Nanobody mutants against a bacterial carrier domain

The target is a carrier domain-containing protein from Gammaproteobacteria, and the chain studied here may be only one domain of it. Carrier domains typically hold biosynthetic intermediates on a flexible arm attached to a conserved serine.

Target sequence: MSDKMTQVRITDFILDRLSAQTHQPKENIDIQLPLANYGVDSIHALSLCAELEEWLNIEIEPTIAWDYPTIAQMAEFLESEVTAASR

The binder is a nanobody, a single antibody domain that usually meets its target through three loops, CDR1, CDR2 and CDR3. Residues in both chains are numbered sequentially along the sequences shown, not by an antibody scheme.

Starting nanobody sequence: QVQLQESGGGLVQPGGSLRLSCAASGDISSIDAVGWYRQAPGHQRELVAVKTRHGYELYTESVKGRFTISRDNARKMVYLQMNSLKPEDTAVYYCNAVTEPSPAYLGDYEDYWGQGTQVTVSS

Folding the sequences together gives this model.
């Protein structure tokens, strides 16, 4: 129904995973800064993409973390992909 | 299954306040996010506020600082506190819940809606 609700839920999922991976509270993670600012390496980025692919039930190119390097950008792109897949 | 029932709408003067309530029943433990939407005549239904299971909140720009979404899990209630109401806030307000019956798939989510409650702001 609402693409904004989906985007918020994706944002929250990514924040929750990064909080766990980086041992930082979600409040300290800025969704407008690149993931690399929080020490996310390529293995963590690939793991995140794999978790998102399973959760969203869509195919996700592993390069999206480089193409959309902030949480906000990634969530917006992924919401558009989820919407397109549901037609 | 989740059932939602809104209450608390009504007629109020500009600058006034209302608190909308949404009683949830059924399998509320599967709720991943709750939200409030509104629809004015001739307009599309728009998101007003969201609160996720992990506490992330988002508000549409026109209500920021005036509206507050909250959730009381013990009472199975969702609230929207609306302060400093303006005529442009006049709409039918809908409670929404999104469930994730399987944590494996976002695409398998289910939307649940209340019947709506009218809020009218006029002098």
């Amino acid at each position: 129904m609402s693409d904004k609700m989906t985007q918020v839920r994706i944002t929250d999922f990514i924040l929750d995973r990064l909080s766990a991976q980086t041992h930082q509270p979600k409040e300290n993670i800025d969704i407008q800064l690149p993931l690399a600012n929080y020490g996310v390496d390529s293995i963590h980025a690939l793991s995140l993409c794999a978790e998102l692919e399973e959760w969203l039930n869509i195919e996700i190119e592993p390069t999206i973390a480089w193409d959309y390097p902030t949480i906000a950008q990634m969530a917006e792109f992924l919401e558009s992909e989820v919407t397109a897949a549901s037609r | 299954q989740v059932q939602l029932q809104e209450s608390g709408g009504g007629l109020v003067q500009p600058g006034g306040s209302l608190r909308l309530s949404c009683a949830a029943s059924g399998d509320i433990s599967s709720i991943d996010a709750v939200g409030w939407y509104r629809q004015a005549p001739g307009h599309q239904r728009e998101l007003v506020a969201v609160k996720t299971r992990h506490g992330y909140e988002l508000y549409t720009e026109s209500v920021k600082g005036r509206f507050t979404i909250s959730r009381d899990n013990a009472r199975k209630m969702v609230y929207l506190q609306m302060n400093s109401l303006k005529p442009e806030d006049t709409a039918v307000y809908y409670c929404n819940a999104v469930t994730e019956p399987s944590p494996a798939y976002l695409g398998d989510y289910e939307d649940y809606w209340g019947q709506g409650t009218q809020v009218t702001v006029s002098s």

The site considered lies mainly on helices of the target. One stretch, from K4 to D16, mixes greasy side chains (M5, V8, L15) with charged ones (R9, D12, D16). Beside it lie W55, L56 and V82, with K26 and the loop residues I31 and N57 at the edges. Such a surface offers both hydrophobic contact and charge pairing. The structures and the binding effects described below are all calculated; none has been measured. The starting nanobody is not placed reliably on the target, so the contacts of its residues are unknown at first. Each mutant is built on the running best and compared with it.

The first mutant combines V34A in CDR1, L58G in CDR2 and P103N in CDR3. None of the three original residues has a dependable modelled contact. Together the mutations are predicted to be deleterious, and the starting design remains the running best. The new residues are not reliably placed either. All three changes alter side-chain size or polarity, but nothing here separates their effects.

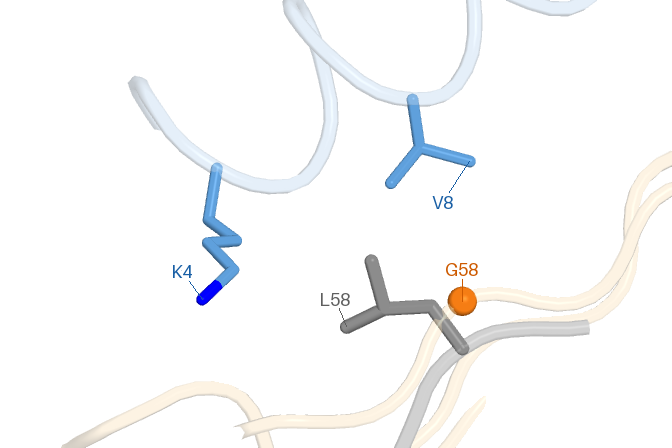
Close-up of L58G with the target's K4 and V8; the old side chain is gray, the new one orange and the target's residues blue. In every panel, a dashed line is a polar contact in that particular model; the discussion ignores those that don't recur across predictions.

The next mutant carries a single CDR2 mutation, Y56R, which exchanges an aromatic ring for a long, positively charged chain. The contacts of Y56 are still uncertain. The mutation is expected to reduce affinity, and the running best is unchanged. R56 has no trustworthy placement, so the contacts do not explain the result, although the loss of an aromatic surface may contribute.

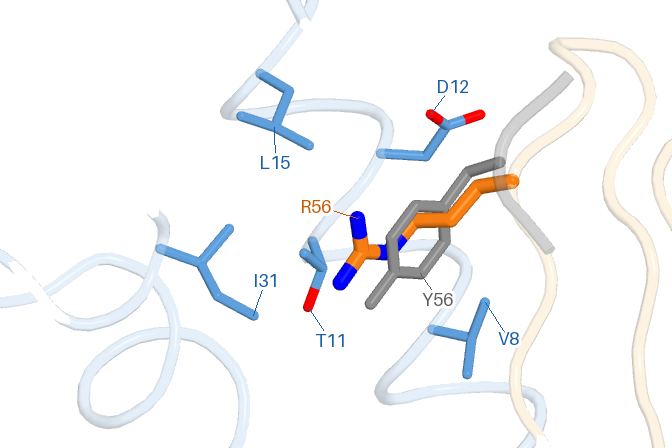
Close-up of Y56R with the target's V8, T11, D12, L15 and I31.

In CDR3, P103F replaces a compact, rigid proline with a large aromatic residue. The model gives no reliable contact for P103. This mutation is predicted to be neutral, about level with the running best, which is kept. F103 also lacks a dependable placement, so there is no sign that the added ring finds a partner on the target.

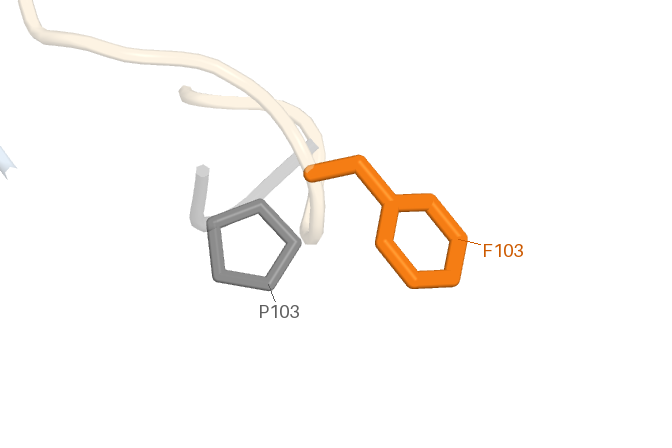
Close-up of P103F, with the old binder laid onto the new pose and no target residue close enough to be drawn.

L106W, also in CDR3, turns one hydrophobic side chain into a larger, aromatic one. L106 has no reliably modelled contact beforehand. The mutation is expected to enhance affinity, and the mutant becomes the running best. W106 is now placed against the target's M1, T6, R9, I10, W55, L56 and V82, and its backbone hydrogen-bonds with the backbone of W55. A likely reason is that the broad aromatic side chain covers more of this largely hydrophobic patch.

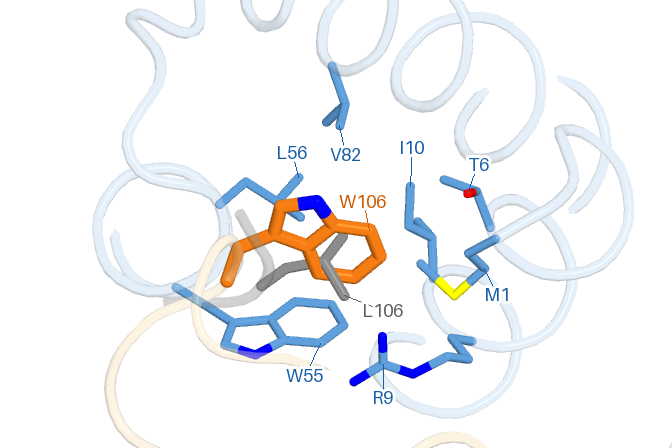
Close-up of L106W with the target's M1, T6, R9, I10, W55, L56 and V82.

With that placement available, D111I tests a position late in CDR3. D111 hydrogen-bonds to the backbone of the target's M1 and also lies against that residue. Replacing it with isoleucine is predicted to be strongly damaging, so the running best stays. I111 has no dependable placement. Isoleucine has no polar side-chain group with which to replace the hydrogen bond, which probably accounts for part of the loss.

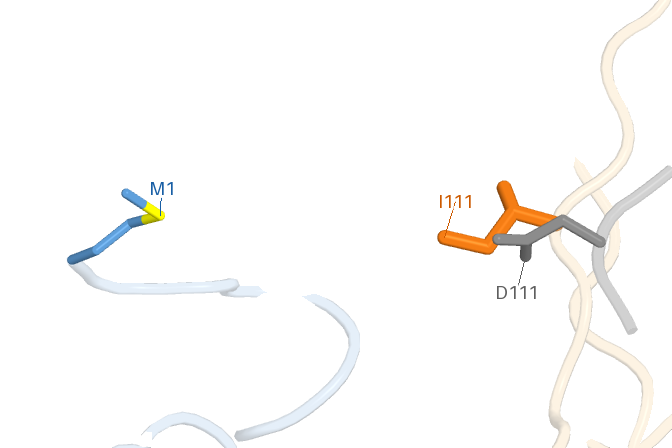
Close-up of D111I with the target's M1.

P103T returns to the CDR3 proline, which in the running best makes only a marginal contact with the target's W55. Threonine is smaller than phenylalanine and more polar than proline. The mutation is predicted to be deleterious and is not carried forward. T103 is not placed reliably, and the faint contact made by P103 is too little to explain the result. A change in the loop itself is possible, but the contacts do not show one.

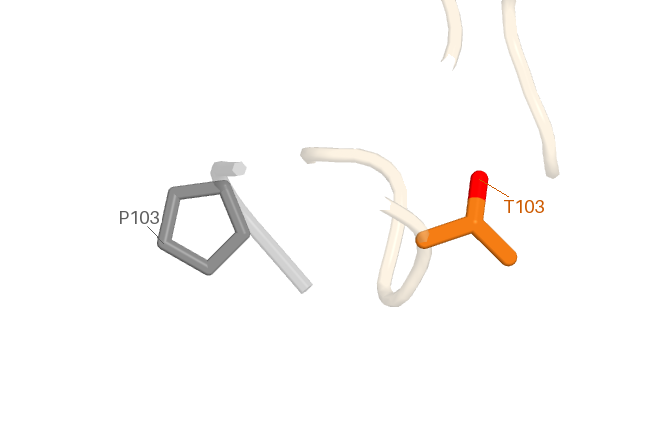
Close-up of P103T, with the variant laid onto the earlier design's pose and no target residue close enough to be drawn.

Y109L removes an aromatic ring and its hydroxyl from CDR3 while keeping the position hydrophobic. Y109 rests against the target's M1. The modelled interface deteriorates severely, and the running best is retained. L109 has no reliable placement. Since leucine is also greasy, hydrophobicity alone does not seem to be enough here; the larger aromatic surface may matter.

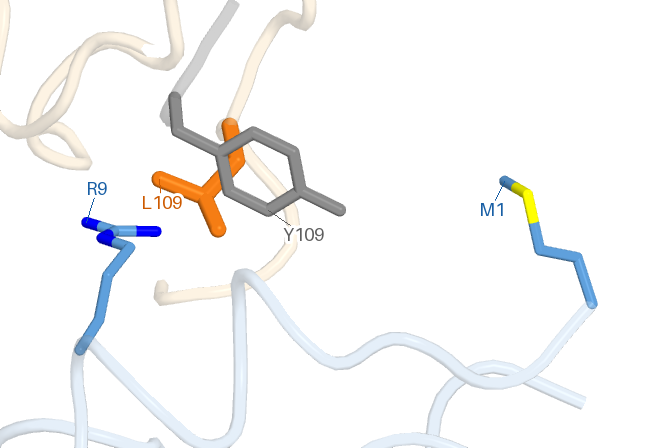
Close-up of Y109L with the target's M1 and R9.

A104R puts a long, positively charged side chain in place of a small methyl group in CDR3. A104 makes only slight contact with the target's E54 and W55. This mutation is predicted to be advantageous, and the mutant becomes the running best. R104 lies more fully against W55, and the binder's E100 now also rests against that tryptophan. The simplest inference is that the longer side chain offers more surface to W55.

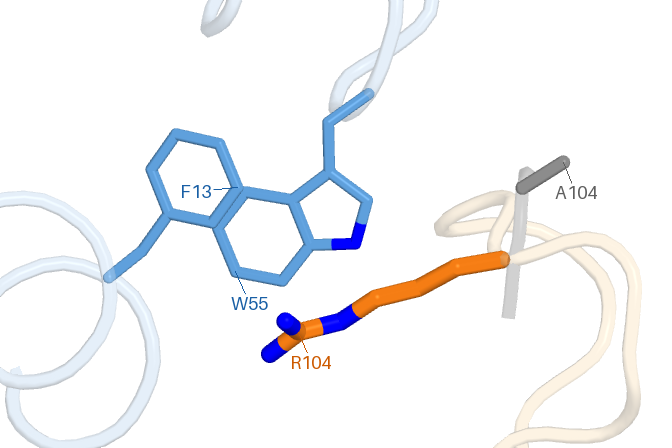
Close-up of A104R with the target's F13 and W55.

The next mutant combines D32G in CDR1 with Y105W and D111E in CDR3. D32 lies against the target's R9 and forms a salt bridge with it; Y105 only touches the edge of W55; D111 contacts M1 and hydrogen-bonds to its backbone. The combination is predicted to be strongly deleterious, leaving the running best in place. G32 has no lasting contact with the target, W105 gains little, and E111 still lies against M1 but without the hydrogen bond. The binder's E100 also loses its contact and hydrogen bond with W55. Losing the negative charge opposite R9 is a plausible contributor, but the mutations cannot be separated here.

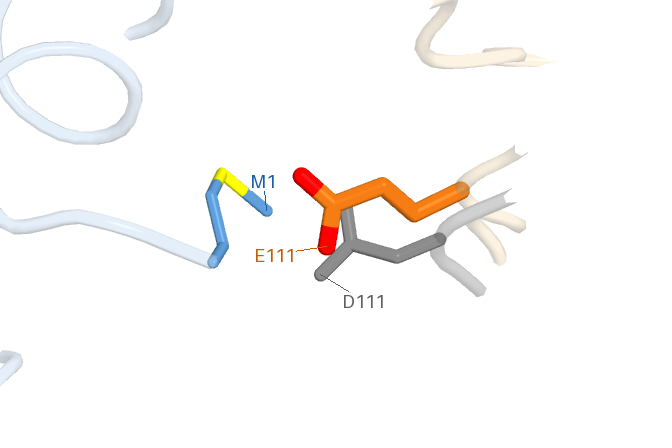
Close-up of D111E with the target's M1.

A33F enlarges a small CDR1 residue into an aromatic one. A33 sits against the target's M5 and R9. The mutation is expected to hurt binding badly, and the running best does not change. F33 actually reaches more of the target, touching M5, V8, R9 and D12, and E100 now lies against R9. Yet the neighboring D32 loses its salt bridge with R9, and the binder's H54 no longer rests against D12 and D16. The bulk of phenylalanine probably disturbs these neighbors, at a cost greater than its own contacts repay.

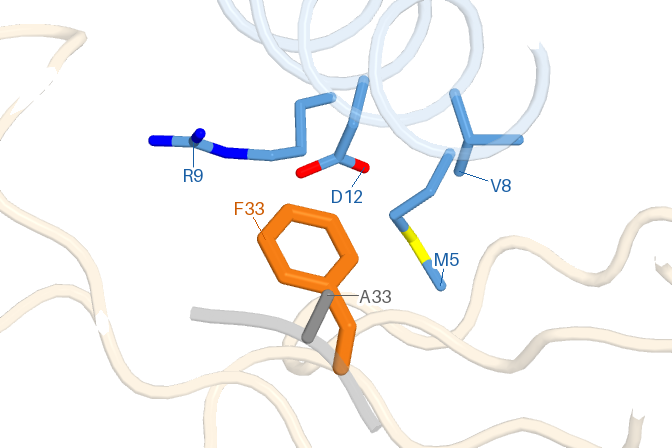
Close-up of A33F with the target's M5, V8, R9 and D12.

V98E places a negative charge in CDR3 where a mid-sized hydrophobic residue lies against the target's M1, M5 and R9. It is predicted to be highly damaging, and the running best stands. E98 forms a salt bridge with R9, while the backbones of T99 and S102 gain hydrogen bonds to R9 and W55, and P101 comes to rest against R9. Against this, the binder's Y37 loses a hydrogen bond to S2, V50 its contact with V8, and T52 its hydrogen bond to D12. A charged group is probably poorly suited to a place beside two methionines, even with an arginine nearby.

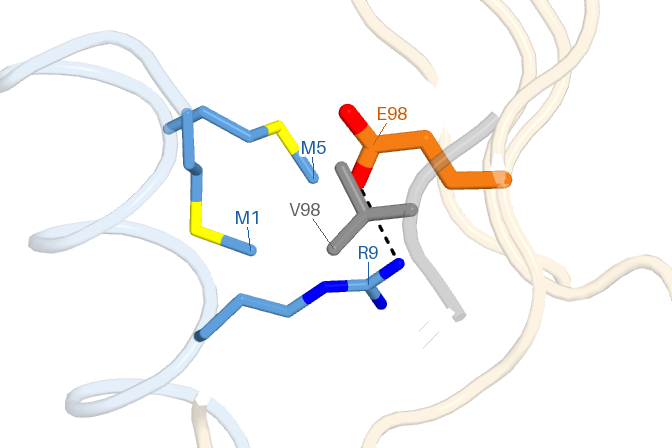
Close-up of V98E with the target's M1, M5 and R9.

The next mutant joins A33V in CDR1 with R53K and G55L in CDR2. A33 lies against the target's M5 and R9, while R53 and G55 each only skim D12. The set is predicted to be deleterious, so none of it is carried forward. V33 keeps M5 but not R9, and K53 and L55 still touch D12 only lightly. Elsewhere, Y56 gains contact with I31 but loses D12, Y37 loses its hydrogen bond to S2, and V50 no longer lies against M5. Added bulk at positions 33 and 55 may play a part, but the three effects cannot be told apart.

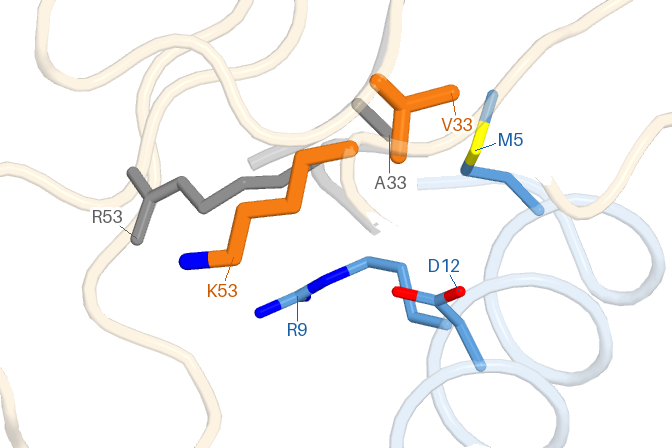
Close-up of A33V and R53K with the target's M5, R9 and D12.

Y56F, V98F and E100R come together in the following mutant. In CDR2, Y56 lies against the target's V8, T11, D12 and L15. In CDR3, V98 contacts M1, M5 and R9, while E100 forms a salt bridge with R9 and both hydrogen-bonds to W55 and lies against it. The modelled interface deteriorates sharply, and the running best is kept. None of the new residues is reliably placed. E100R puts a positive charge where a negative one pairs with R9, a likely source of repulsion, but its share of the loss remains unknown.

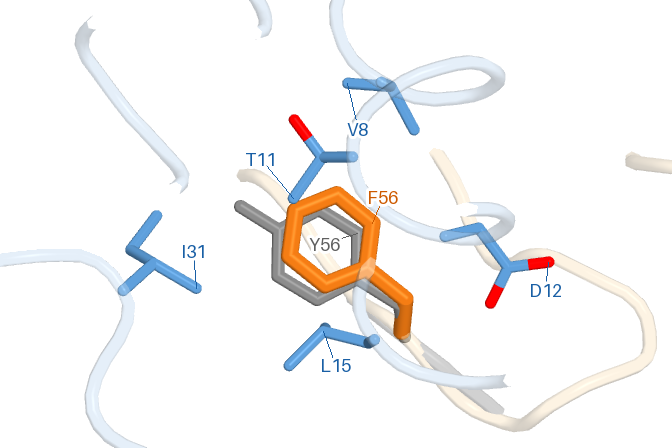
Close-up of Y56F, with the variant laid onto the earlier design's pose, and the target's V8, T11, D12, L15 and I31.

Another triple mutant carries T52S and L58Y in CDR2 and W106F in CDR3. T52 hydrogen-bonds to the target's D12 and lies against it; L58 rests against V8; W106 covers M1, T6, R9, I10, W55, L56 and V82 and shares a backbone hydrogen bond with W55. Together these mutations are predicted to be beneficial, and the mutant becomes the running best. S52 keeps contact with D12 but not the hydrogen bond. Y58 reaches K4 as well as V8, and F106 retains T6, R9, W55, L56, V82 and the backbone bond, giving up M1 and I10. The binder's Y37 and L47 now lie against M5, and the backbone of H54 hydrogen-bonds to D12. The wider reach of Y58 may help, but the gain belongs to the set and cannot be assigned to one member.

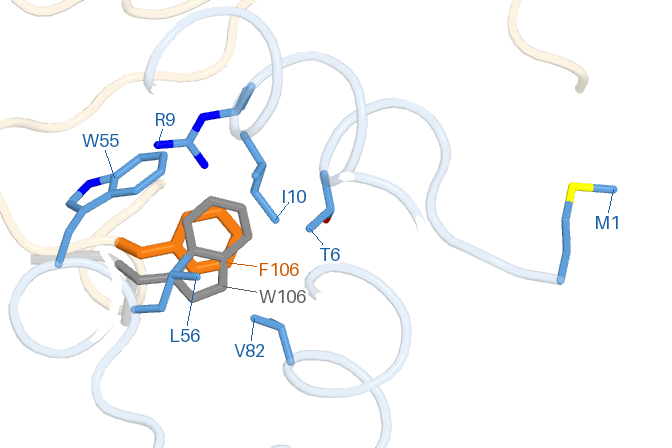
Close-up of W106F with the target's M1, T6, R9, I10, W55, L56 and V82.

V98Y puts a large aromatic residue with a hydroxyl at the CDR3 valine, which now rests against the target's M5 and R9. The mutation is predicted to be strongly deleterious and is left out of the running best. Y98 keeps M5 but loses R9. S52 gains a hydrogen bond to D12, whereas the backbones of H54 and Y56 lose theirs to the same residue, and H54 moves off D16. The tyrosine is probably too large for this position, with the cost showing partly in CDR2.

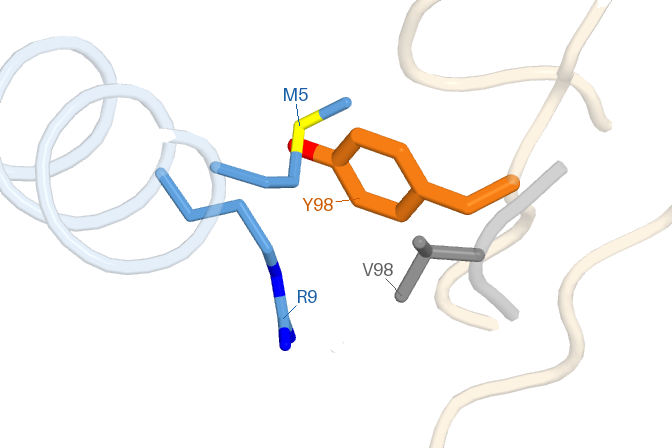
Close-up of V98Y with the target's M5 and R9.

Y105N exchanges an aromatic CDR3 residue for a smaller, polar one. Y105 hydrogen-bonds to the target's N57 and lies against it. The mutation is expected to help, and the mutant becomes the running best. N105 keeps the hydrogen bond while shedding the broader contact. R104 now rests against W55, though it also comes near R9, which has the same charge. The likely inference is that a compact polar residue satisfies N57 without needing the ring.

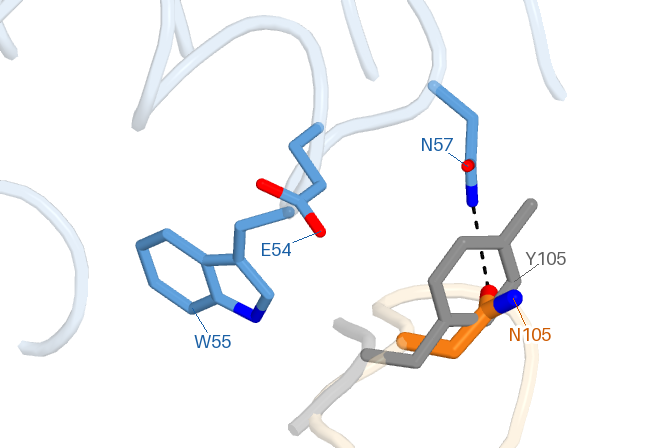
Close-up of Y105N with the target's E54, W55 and N57.

D32F replaces the CDR1 aspartate, which lies against the target's R9 and forms a salt bridge with it, by an uncharged aromatic residue. The mutation is predicted to be severely damaging, so the running best is unchanged. F32 has no reliable placement. Phenylalanine cannot replace the negative charge opposite R9, which is the most likely reason for the loss.

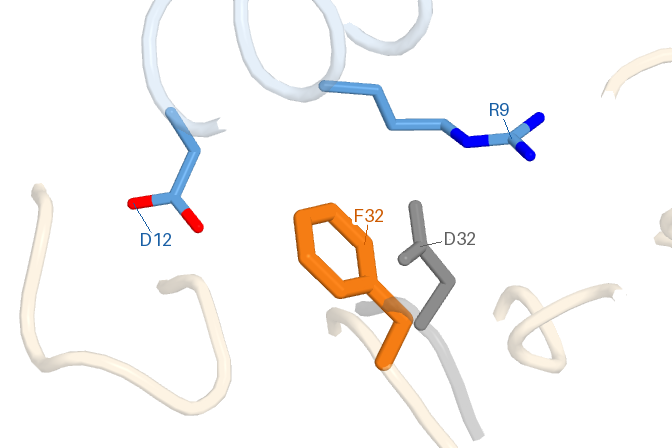
Close-up of D32F with the target's R9 and D12.

Y56S shrinks the CDR2 tyrosine to a small polar residue. Y56 spans the target's V8, T11, D12, L15 and I31, and its backbone hydrogen-bonds to D12. The mutation is predicted to be damaging, and the running best is retained. S56 keeps the backbone bond and adds another hydrogen bond to D12, but its contact is now confined to that residue. S52 also gains a hydrogen bond to D12, H54 comes to lie against K26, and V98 against M1. Y37 loses M5, the backbone of H54 loses its bond to K26, and R104 is no longer close to R9. The added polar contacts apparently do not make up for the lost aromatic surface.

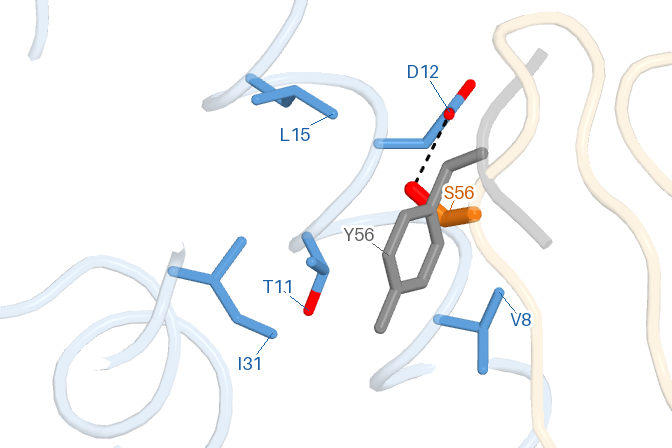
Close-up of Y56S with the target's V8, T11, D12, L15 and I31.

The last mutant unites S52R and Y56H in CDR2 with E100L in CDR3. S52 lies against the target's D12; Y56 has the broad contacts and backbone bond just described; E100 pairs with R9 and both hydrogen-bonds to W55 and rests against it. The combination is predicted to be strongly deleterious and is not adopted. None of the new residues is dependably placed. Leucine removes the negative charge facing R9, which may contribute, but the shares of the three mutations cannot be resolved.

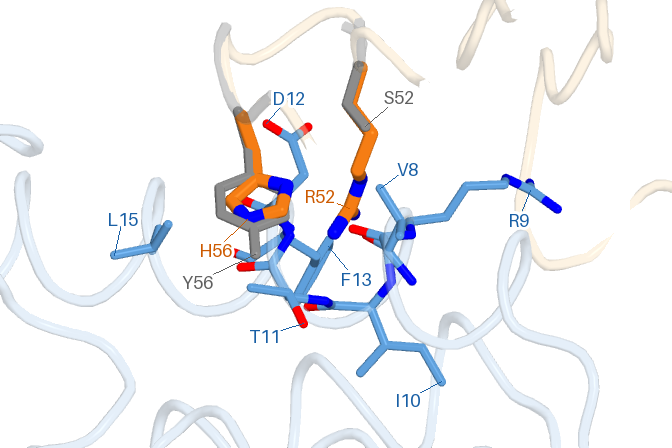
Close-up of Y56H and S52R, with the variant laid onto the earlier design's pose, and the target's V8, R9, I10, T11, D12, F13 and L15.

The overall best is therefore the Y105N mutant, which carries T52S, L58Y, A104R, Y105N and, after two successive changes at position 106, L106F. It is predicted to be far better than the starting design, and its modelled interface is placed with confidence.

Final nanobody sequence: QVQLQESGGGLVQPGGSLRLSCAASGDISSIDAVGWYRQAPGHQRELVAVKSRHGYEYYTESVKGRFTISRDNARKMVYLQMNSLKPEDTAVYYCNAVTEPSPRNFGDYEDYWGQGTQVTVSS

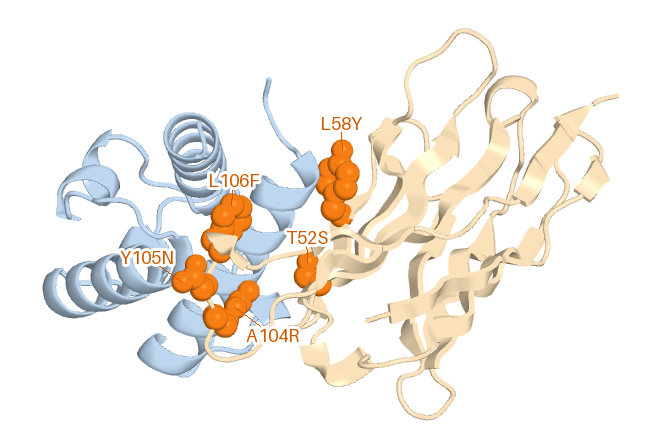
The whole final complex, with the target pale blue, the binder pale orange and the side chains that differ from the start shown as orange spheres.

Taken together, the predictions favor a binder that combines negative charge facing the target's R9 with hydrophobic and aromatic cover on either side. D32 and E100 both pair with R9. The case for D32 is the clearer, since D32F alone is strongly damaging; E100 was replaced only alongside other mutations. Position 98 favors valine: glutamate and tyrosine are each strongly damaging there, and phenylalanine fares no better within a combination. Position 33 favors alanine over phenylalanine, with valine less certain because it was tested in a group.

In CDR2, the predictions favor tyrosine at position 56, where its ring spans V8, T11, L15 and I31 and its backbone bonds to D12. Arginine and serine are each worse, and the groups containing phenylalanine or histidine are far worse. Y58 and S52 belong to a favorable set, but their separate value is unknown.

In CDR3, a large aromatic residue at position 106 suits the patch formed by W55, L56 and V82. Tryptophan improves on leucine by itself, while phenylalanine is supported only as part of a set. Arginine at 104 adds contact with W55, despite lying near R9, and asparagine at 105 keeps the hydrogen bond to N57. At 103, no replacement improves on proline. In an earlier running best, D111 and Y109 were both sensitive to single changes, yet neither is among the final interface contacts, so keeping them is a precaution and their role is less clear.

What the predictions advise against is removing negative charge opposite R9, adding bulk at positions 33 or 98, or trading the ring of Y56 for polar contacts with D12. They also caution that a new contact is not a gain in itself: A33F and V98E both make new contacts with the target, yet both are predicted to be far worse.